The target is a RidA family protein from the Bacteroidota/Chlorobiota group.

Target sequence: MSKRINITTGSPWEDKVGYSRAVQVGNIIEVSGTTATDKEGNIVGVNDLYLQTKTIIETVKNVLEDMGSSLKHVVRTRIYTTDISRWEEIGKAHGEFFSTIKPATAMVEISRLVNPDMLVEIEFTAITE

Starting minibinder sequence: GTEGWTEEDLRYLRMLRRLVRKRGAEATVFGERIFIDDPEENTTWIVRREFLRRYVRRLWRLQ

Predicted structure:
Amino acid sequence: MSKRINITTGSPWEDKVGYSRAVQVGNIIEVSGTTATDKEGNIVGVNDLYLQTKTIIETVKNVLEDMGSSLKHVVRTRIYTTDISRWEEIGKAHGEFFSTIKPATAMVEISRLVNPDMLVEIEFTAITE
Amino acid sequence: GTEGWTEEDLRYLRMLRRLVRKRGAEATVFGERIFIDDPEENTTWIVRREFLRRYVRRLWRLQ
């Protein structure tokens, strides 16, 4: 079994819920669902789906780099939004990062996220090598 | 190393090392990342310097 690598941000919720920022086993990296929050936990881009999506991808880019990877290794994104009618705002931000990488992607509407100011959450899978 | 780290961050790094060494683990710094190698769990944890203090406080509560 390949060594397991976990990233933590030290959030108390990681212990209470039992999750990590990201986990790598072998060449597969799974990044937990990410929302547009800053280092203090504040929402970035209130009412701004484009900025929230951009912030999420920038956050995950840094997480992947910490694990020795990059956005170029992303093979899948799953996008959960509270307002699918605004999909083009999300798509614009996603496209700015992924226009050449072109991961397998899904985007669906959900009724809500843990904070009503969170309009979108994205999970990512990367495969390194 | 820890070039440019504040004295407070270095203090928390020492606390982290003491806490993880109780479990036979070791903390190593590379740039802005801290790697905690836990041989018992065959797991490496990565935490960034900016989350060090929050992470140490979390570990303190769990012991």

Every structure and outcome described here is computed, and none comes from a binding measurement.

Does the L62H mutant bind the target more tightly than its parent, the starting design?

Prediction: No, about as tightly. In the binder's second helix, L62 only grazes target D15. Histidine forms a hydrogen bond with that aspartate, but binder R58 loses its salt bridge to target E14. The gain and loss may offset each other, and the parent stays unchanged.

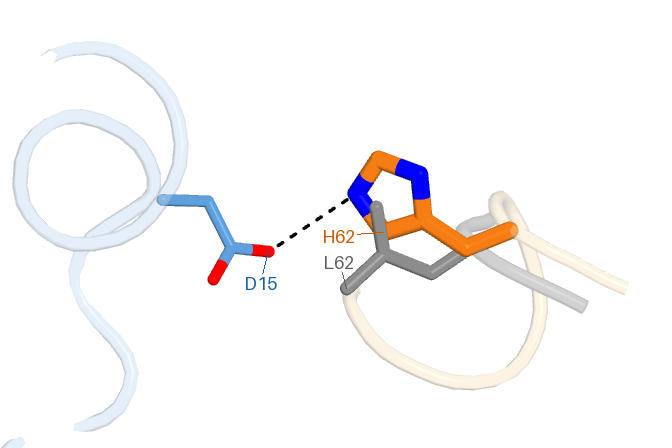
L62H beside target D15, with the old side chain in gray, the new one in orange and the target in blue. Each close-up shows one of several predicted models, with close polar atoms joined by dashes; some don't hold up in repeat predictions, and the text doesn't count them.

What is the expected binding outcome of R33K/F51H?

Prediction: Probably unchanged binding. On the binder's second strand, lysine rests against target D66 and hydrogen-bonds to its backbone, as arginine does. In the second helix, H51 keeps phenylalanine's contact with target T9 but not K39, and binder R54 stops packing against T9. These losses appear tolerable, but neither substitution is kept.

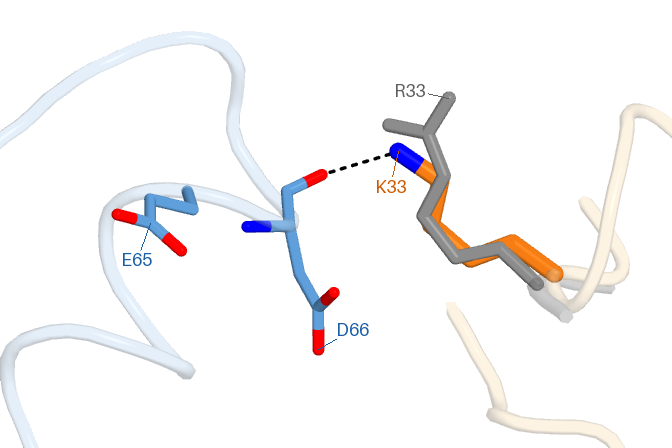
R33K with target E65 and D66.

Were the binder to carry R58V, how would it fare against the target?

Prediction: Likely better than the parent. R58, in the second helix, touches target G10 and D15, hydrogen-bonds to the S11 backbone and forms salt bridges with E14 and D15. Valine simply sits against target P12 and D15. Exposed salt bridges often contribute little because water competes for the charges, so a compact side chain may serve better than a long, flexible one. This mutant becomes the parent.

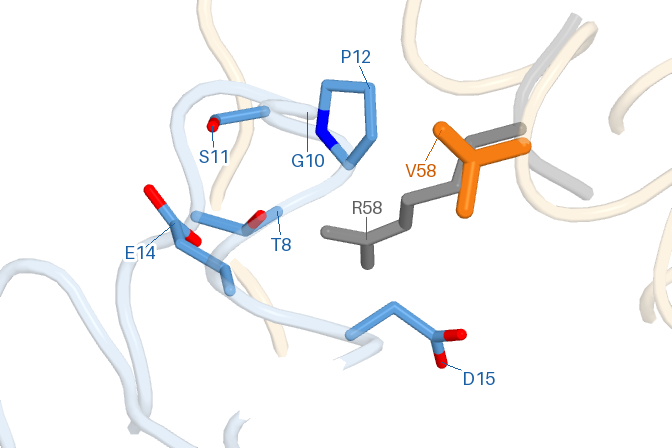
R58V among target T8, G10, S11, P12, E14 and D15.

Would E50L disrupt binding to the target?

Prediction: Yes, binding is weakened. In this parent, E50 of the second helix only brushes target K39. Leucine packs against that lysine, but binder R54 loses its packing with target T9. That loss, or the removal of a negative charge near the lysine, may outweigh the new contact. E50 stays.

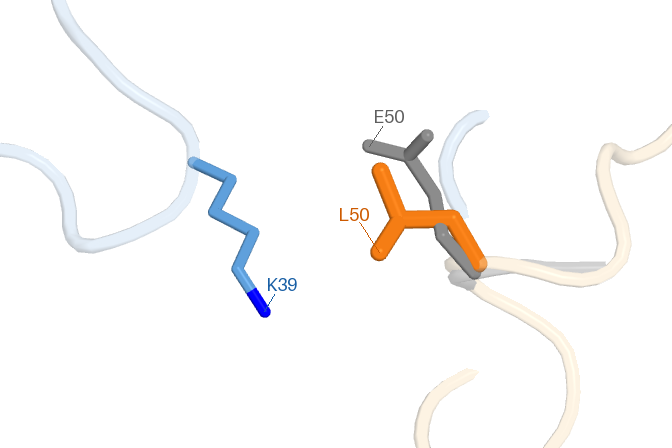
E50L next to target K39.

Does the R54L mutant bind more tightly than the parent does?

Prediction: No, far less tightly. From the second helix, R54 lies along the target's T9, G10 and S11 loop, hydrogen-bonding to both the backbone and side chain of T9. Leucine's side chain cannot form hydrogen bonds and touches only G10, which probably explains the large loss. R54 is retained.

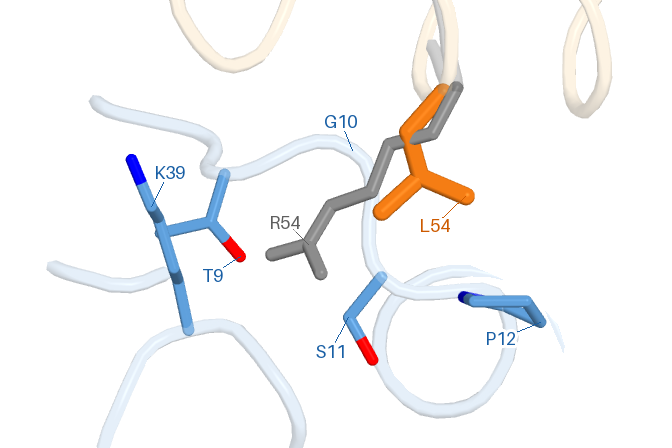
R54L beside target T9 to P12 and K39.

What binding outcome is expected from R33K/R54Y?

Prediction: Probably greatly diminished binding. K33 preserves the contacts with target D66, but Y54 touches only target G10 and forfeits the hydrogen bonds to T9. Binder V58 also loses contact with target P12, and binder L62 with target D15. The contacts point toward the tyrosine, though this pair does not isolate it. The parent stands.

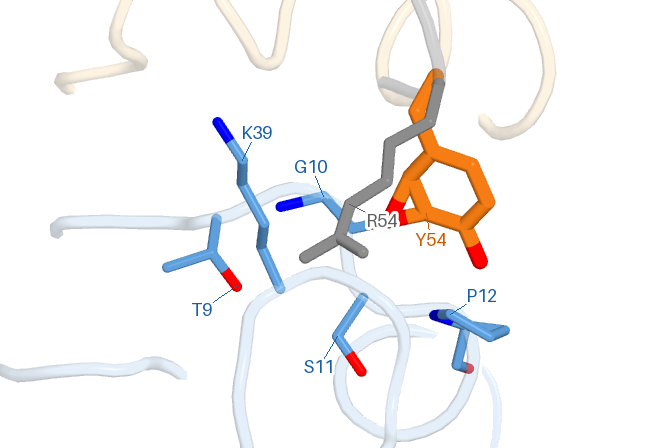
R54Y with target T9, G10, S11, P12 and K39.

How would a binder carrying W45E/F51Y compare with the parent?

Prediction: Likely worse. On the third strand, glutamate still meets target N6 and T8 as tryptophan does, and Y51 still meets target T9. The contacts therefore do not explain the decline. Trading a broad ring for a small, charged group may bury less surface, but either substitution could be responsible. Neither is carried forward.

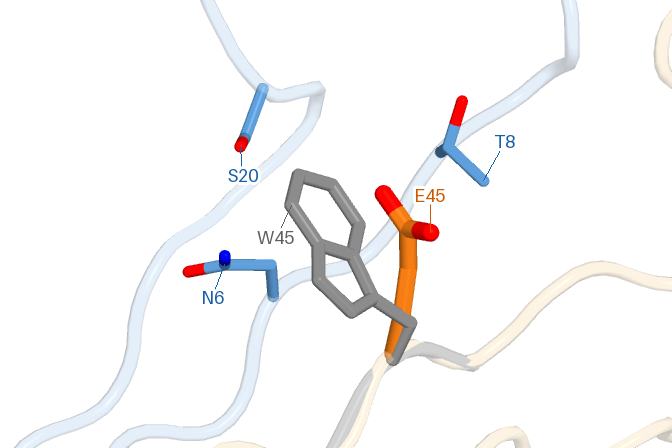
W45E near target N6, T8 and S20.

Would R54H disrupt binding?

Prediction: Yes, severely. Histidine hydrogen-bonds to the backbone of target G10 and touches G10 and P12, but gives up arginine's contacts with target T9 and S11. A hydrogen bond elsewhere on the loop is apparently no substitute for arginine's reach and its hold on T9. The parent keeps R54.

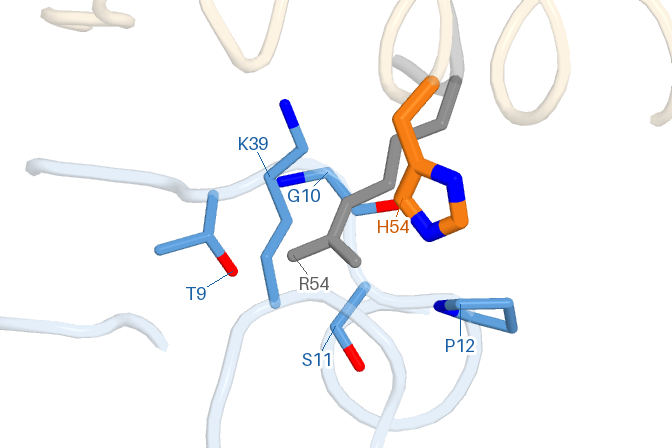
R54H alongside target T9 to P12 and K39.

Does F51S/Y55M make the binder hold the target more tightly?

Prediction: No, much less tightly. S51 stays against target T9 and adds a hydrogen bond to its backbone. One helical turn along, M55 keeps tyrosine's contact with target G10 but loses T8. Removing both aromatic rings may leave this stretch of the target poorly covered, although their separate shares are unknown. Both substitutions are dropped.

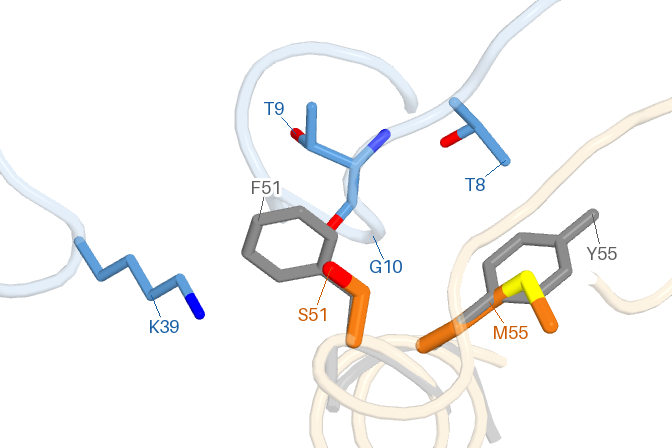
F51S/Y55M with target T8, T9, G10 and K39.

What is the expected outcome of R33K alone?

Prediction: Probably unchanged binding. Lysine reproduces arginine's packing against target D66 and the hydrogen bond to its backbone. Both side chains are long, positive hydrogen-bond donors, so either seems to suit this acidic spot. The parent continues with R33.

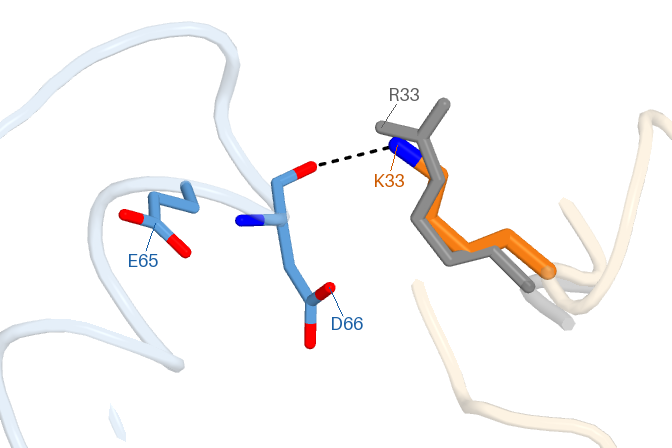
R33K beside target E65 and D66.

Were the binder to carry T43Y, how would it fare?

Prediction: Likely far worse than the parent. Threonine and tyrosine both lie against target R4, so the contacts offer no explanation. Position 43 is on the binder's third strand, between N42 and T44, whose backbones pair with the target's strand. A bulky ring might strain that pairing, whereas threonine is small and favors a strand conformation. T43 stays.

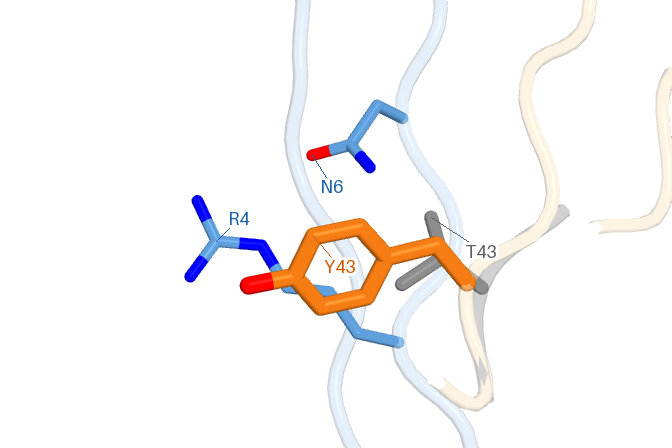
T43Y near target R4 and N6.

Would R54P disrupt the interaction with the target?

Prediction: Yes, binding is badly disrupted. Proline makes only glancing contact with target T9 and G10, and arginine's hydrogen bonds vanish. Lacking a backbone NH, proline may also distort the helix, though leucine and histidine fare poorly here without that handicap. The shared feature is the lost grip on T9. The mutant is set aside.

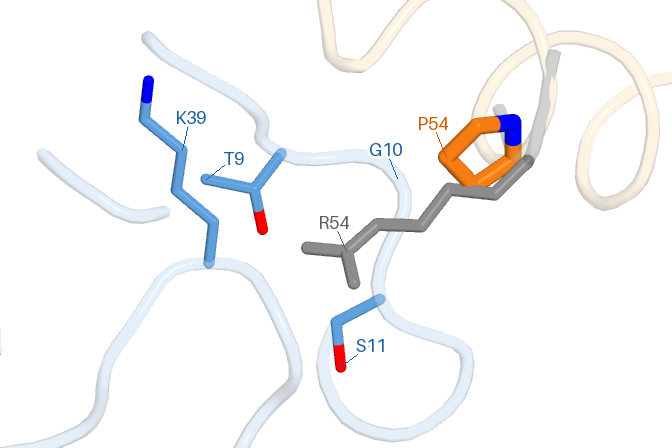
R54P with target T9, G10, S11 and K39.

Does the I46T/F51N mutant bind more tightly than the parent?

Prediction: No, far less tightly. On the third strand, I46 nestles against target I5 and I7 while its backbone pairs with target N6 and T8. Threonine preserves the pairing and the I7 contact but loses I5. Binder N51 still touches target T9. Both substitutions replace hydrophobic side chains with smaller polar ones, so either may contribute. Neither is kept.

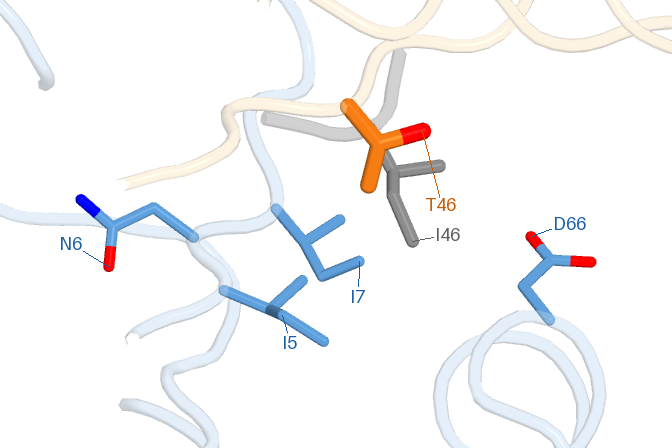
I46T among target I5, N6, I7 and D66.

What is the expected binding outcome of R33H/R48Y?

Prediction: Probably much weaker binding. In the parent, R33 hydrogen-bonds to the backbone of target D66, and R48 on the third strand forms a salt bridge with its side chain. The mutant cannot be placed reliably on the target, so its contacts are unknown. Losing positive charge around D66 is a plausible cause, and both arginines remain.

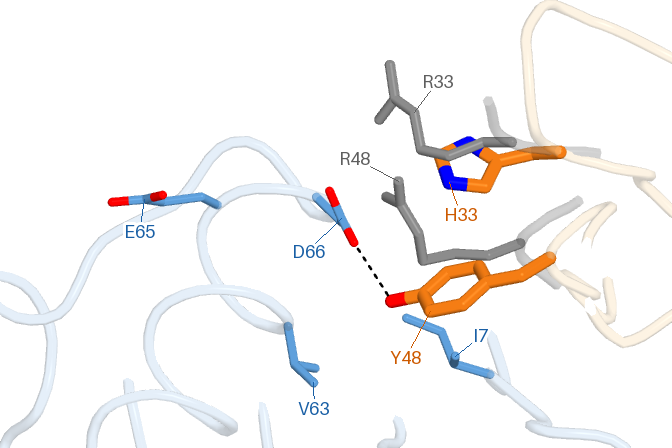
R33H/R48Y with target I7, V63, E65 and D66.

With V58M, how would the binder fare relative to the parent?

Prediction: Likely worse. Methionine keeps valine's contact with target D15 but not with P12. Since arginine also trails valine here, the position seems to prefer a short side chain, and hydrophobicity alone is apparently not enough. V58 is retained.

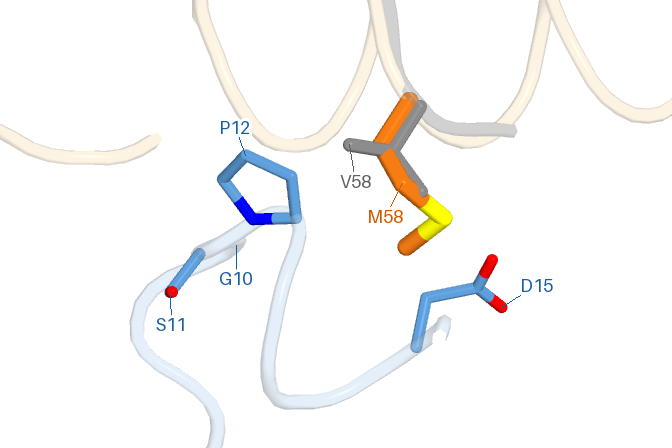
V58M beside target G10, S11, P12 and D15.

Would W45L disrupt binding to the target?

Prediction: Yes, binding is reduced. Leucine touches target N6 and T8, as tryptophan does, and adds I7. Touching another residue need not mean fitting better, and tryptophan's flat ring may cover this face of the target strand more fully. The parent keeps W45.

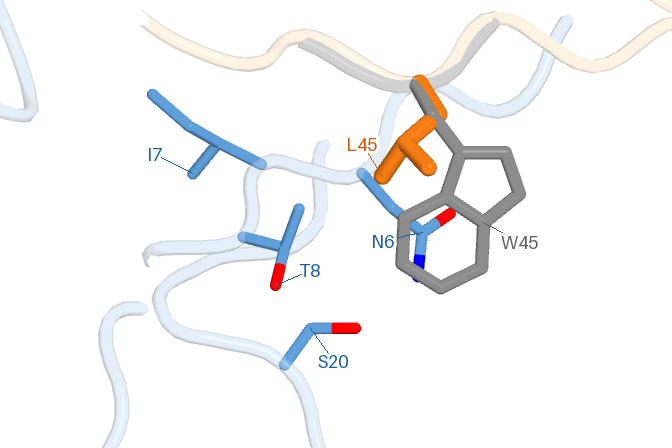
W45L near target N6, I7, T8 and S20.

Does L62H tighten binding in the parent that now carries V58?

Prediction: Yes, this mutant binds more tightly. Here L62 already rests against target D15, and histidine keeps that packing while adding a hydrogen bond to the aspartate. The same substitution is neutral in the starting design, where binder R58 also engages D15, so valine may leave the acid freer to partner histidine. This mutant becomes the parent.

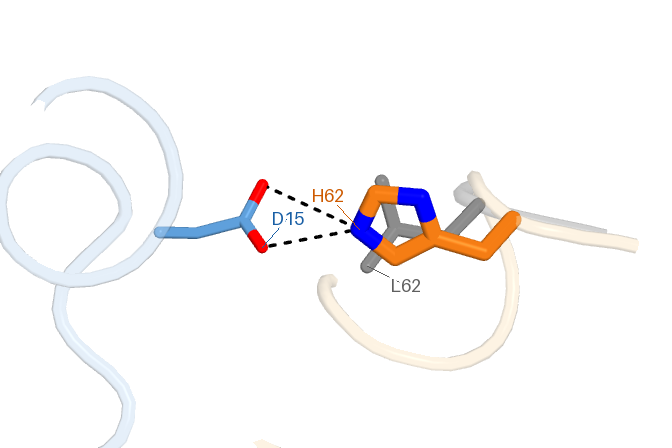
L62H next to target D15.

What binding outcome is expected from F30D/D38Y?

Prediction: Probably improved binding. Neither position 30 on the binder's first strand nor position 38 on its second makes consistent contact with the target, before or after. Binder D37 even loses a salt bridge to target K3. The contacts do not account for the gain, which may be indirect and cannot be assigned to either substitution. Both pass into the new parent.

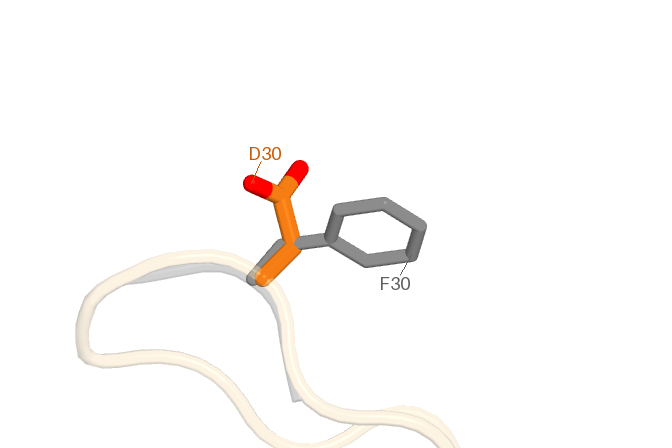
F30D, with no target residue near enough to be drawn.

Were the binder to carry F51L, how would it fare against the target?

Prediction: Likely worse than the parent. F51 touches target T9 and K39, whereas leucine reaches only T9. Binder R54 also loses its packing against T9, although binder V58 gains contact with target P12. Similar losses are tolerated in R33K/F51H on the starting design, so a flat ring may matter more than any one contact. F51 stays.

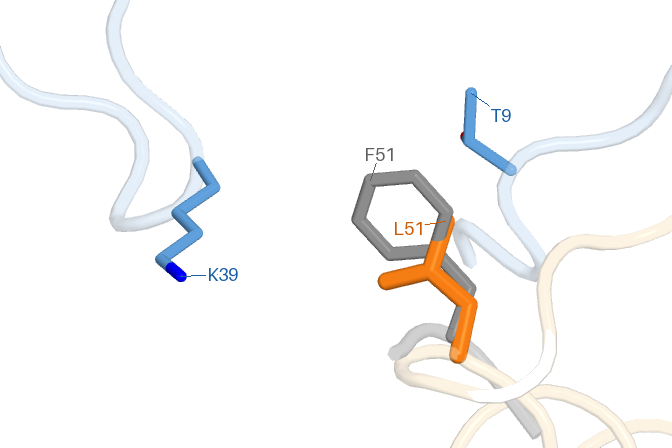
F51L with target T9 and K39.

Which design is best overall?

Prediction: The one carrying F30D/D38Y/R58V/L62H. It is expected to bind far better than the starting design, and its interface is modelled with confidence.

Its sequence: GTEGWTEEDLRYLRMLRRLVRKRGAEATVDGERIFIDYPEENTTWIVRREFLRRYVRVLWRHQ

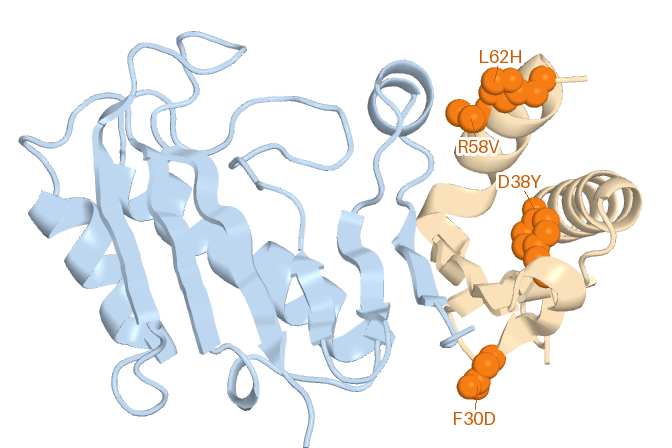
The whole final complex, with the target in pale blue, the binder in pale orange and the side chains that differ from the start as orange spheres.

What does this target want from a binder?

The predictions favor a binder strand whose backbone, at positions 42, 44 and 46, pairs with target R4, N6 and T8. That strand carries a small threonine at 43, a broad tryptophan at 45 and a hydrophobic isoleucine at 46 against target I5 and I7. Beside target D66, they favor positive side chains, with arginine or lysine at binder position 33 and arginine at 48.

On the binder's helix, the clearest preference is arginine at 54, hydrogen-bonded to target T9. The predictions also favor glutamate at 50, aromatic rings at 51 and 55, and compact valine at 58 together with histidine at 62, both facing target D15. The evidence for binder positions 46, 48 and 55 comes only from paired substitutions, as does the benefit of D30 and Y38 outside the contact surface.

The changes to avoid, by these predictions, are replacing R54, putting a bulky ring at 43 or a long side chain at 58, shrinking the binder's aromatic and hydrophobic contacts, and stripping away the positive charge that faces target D66.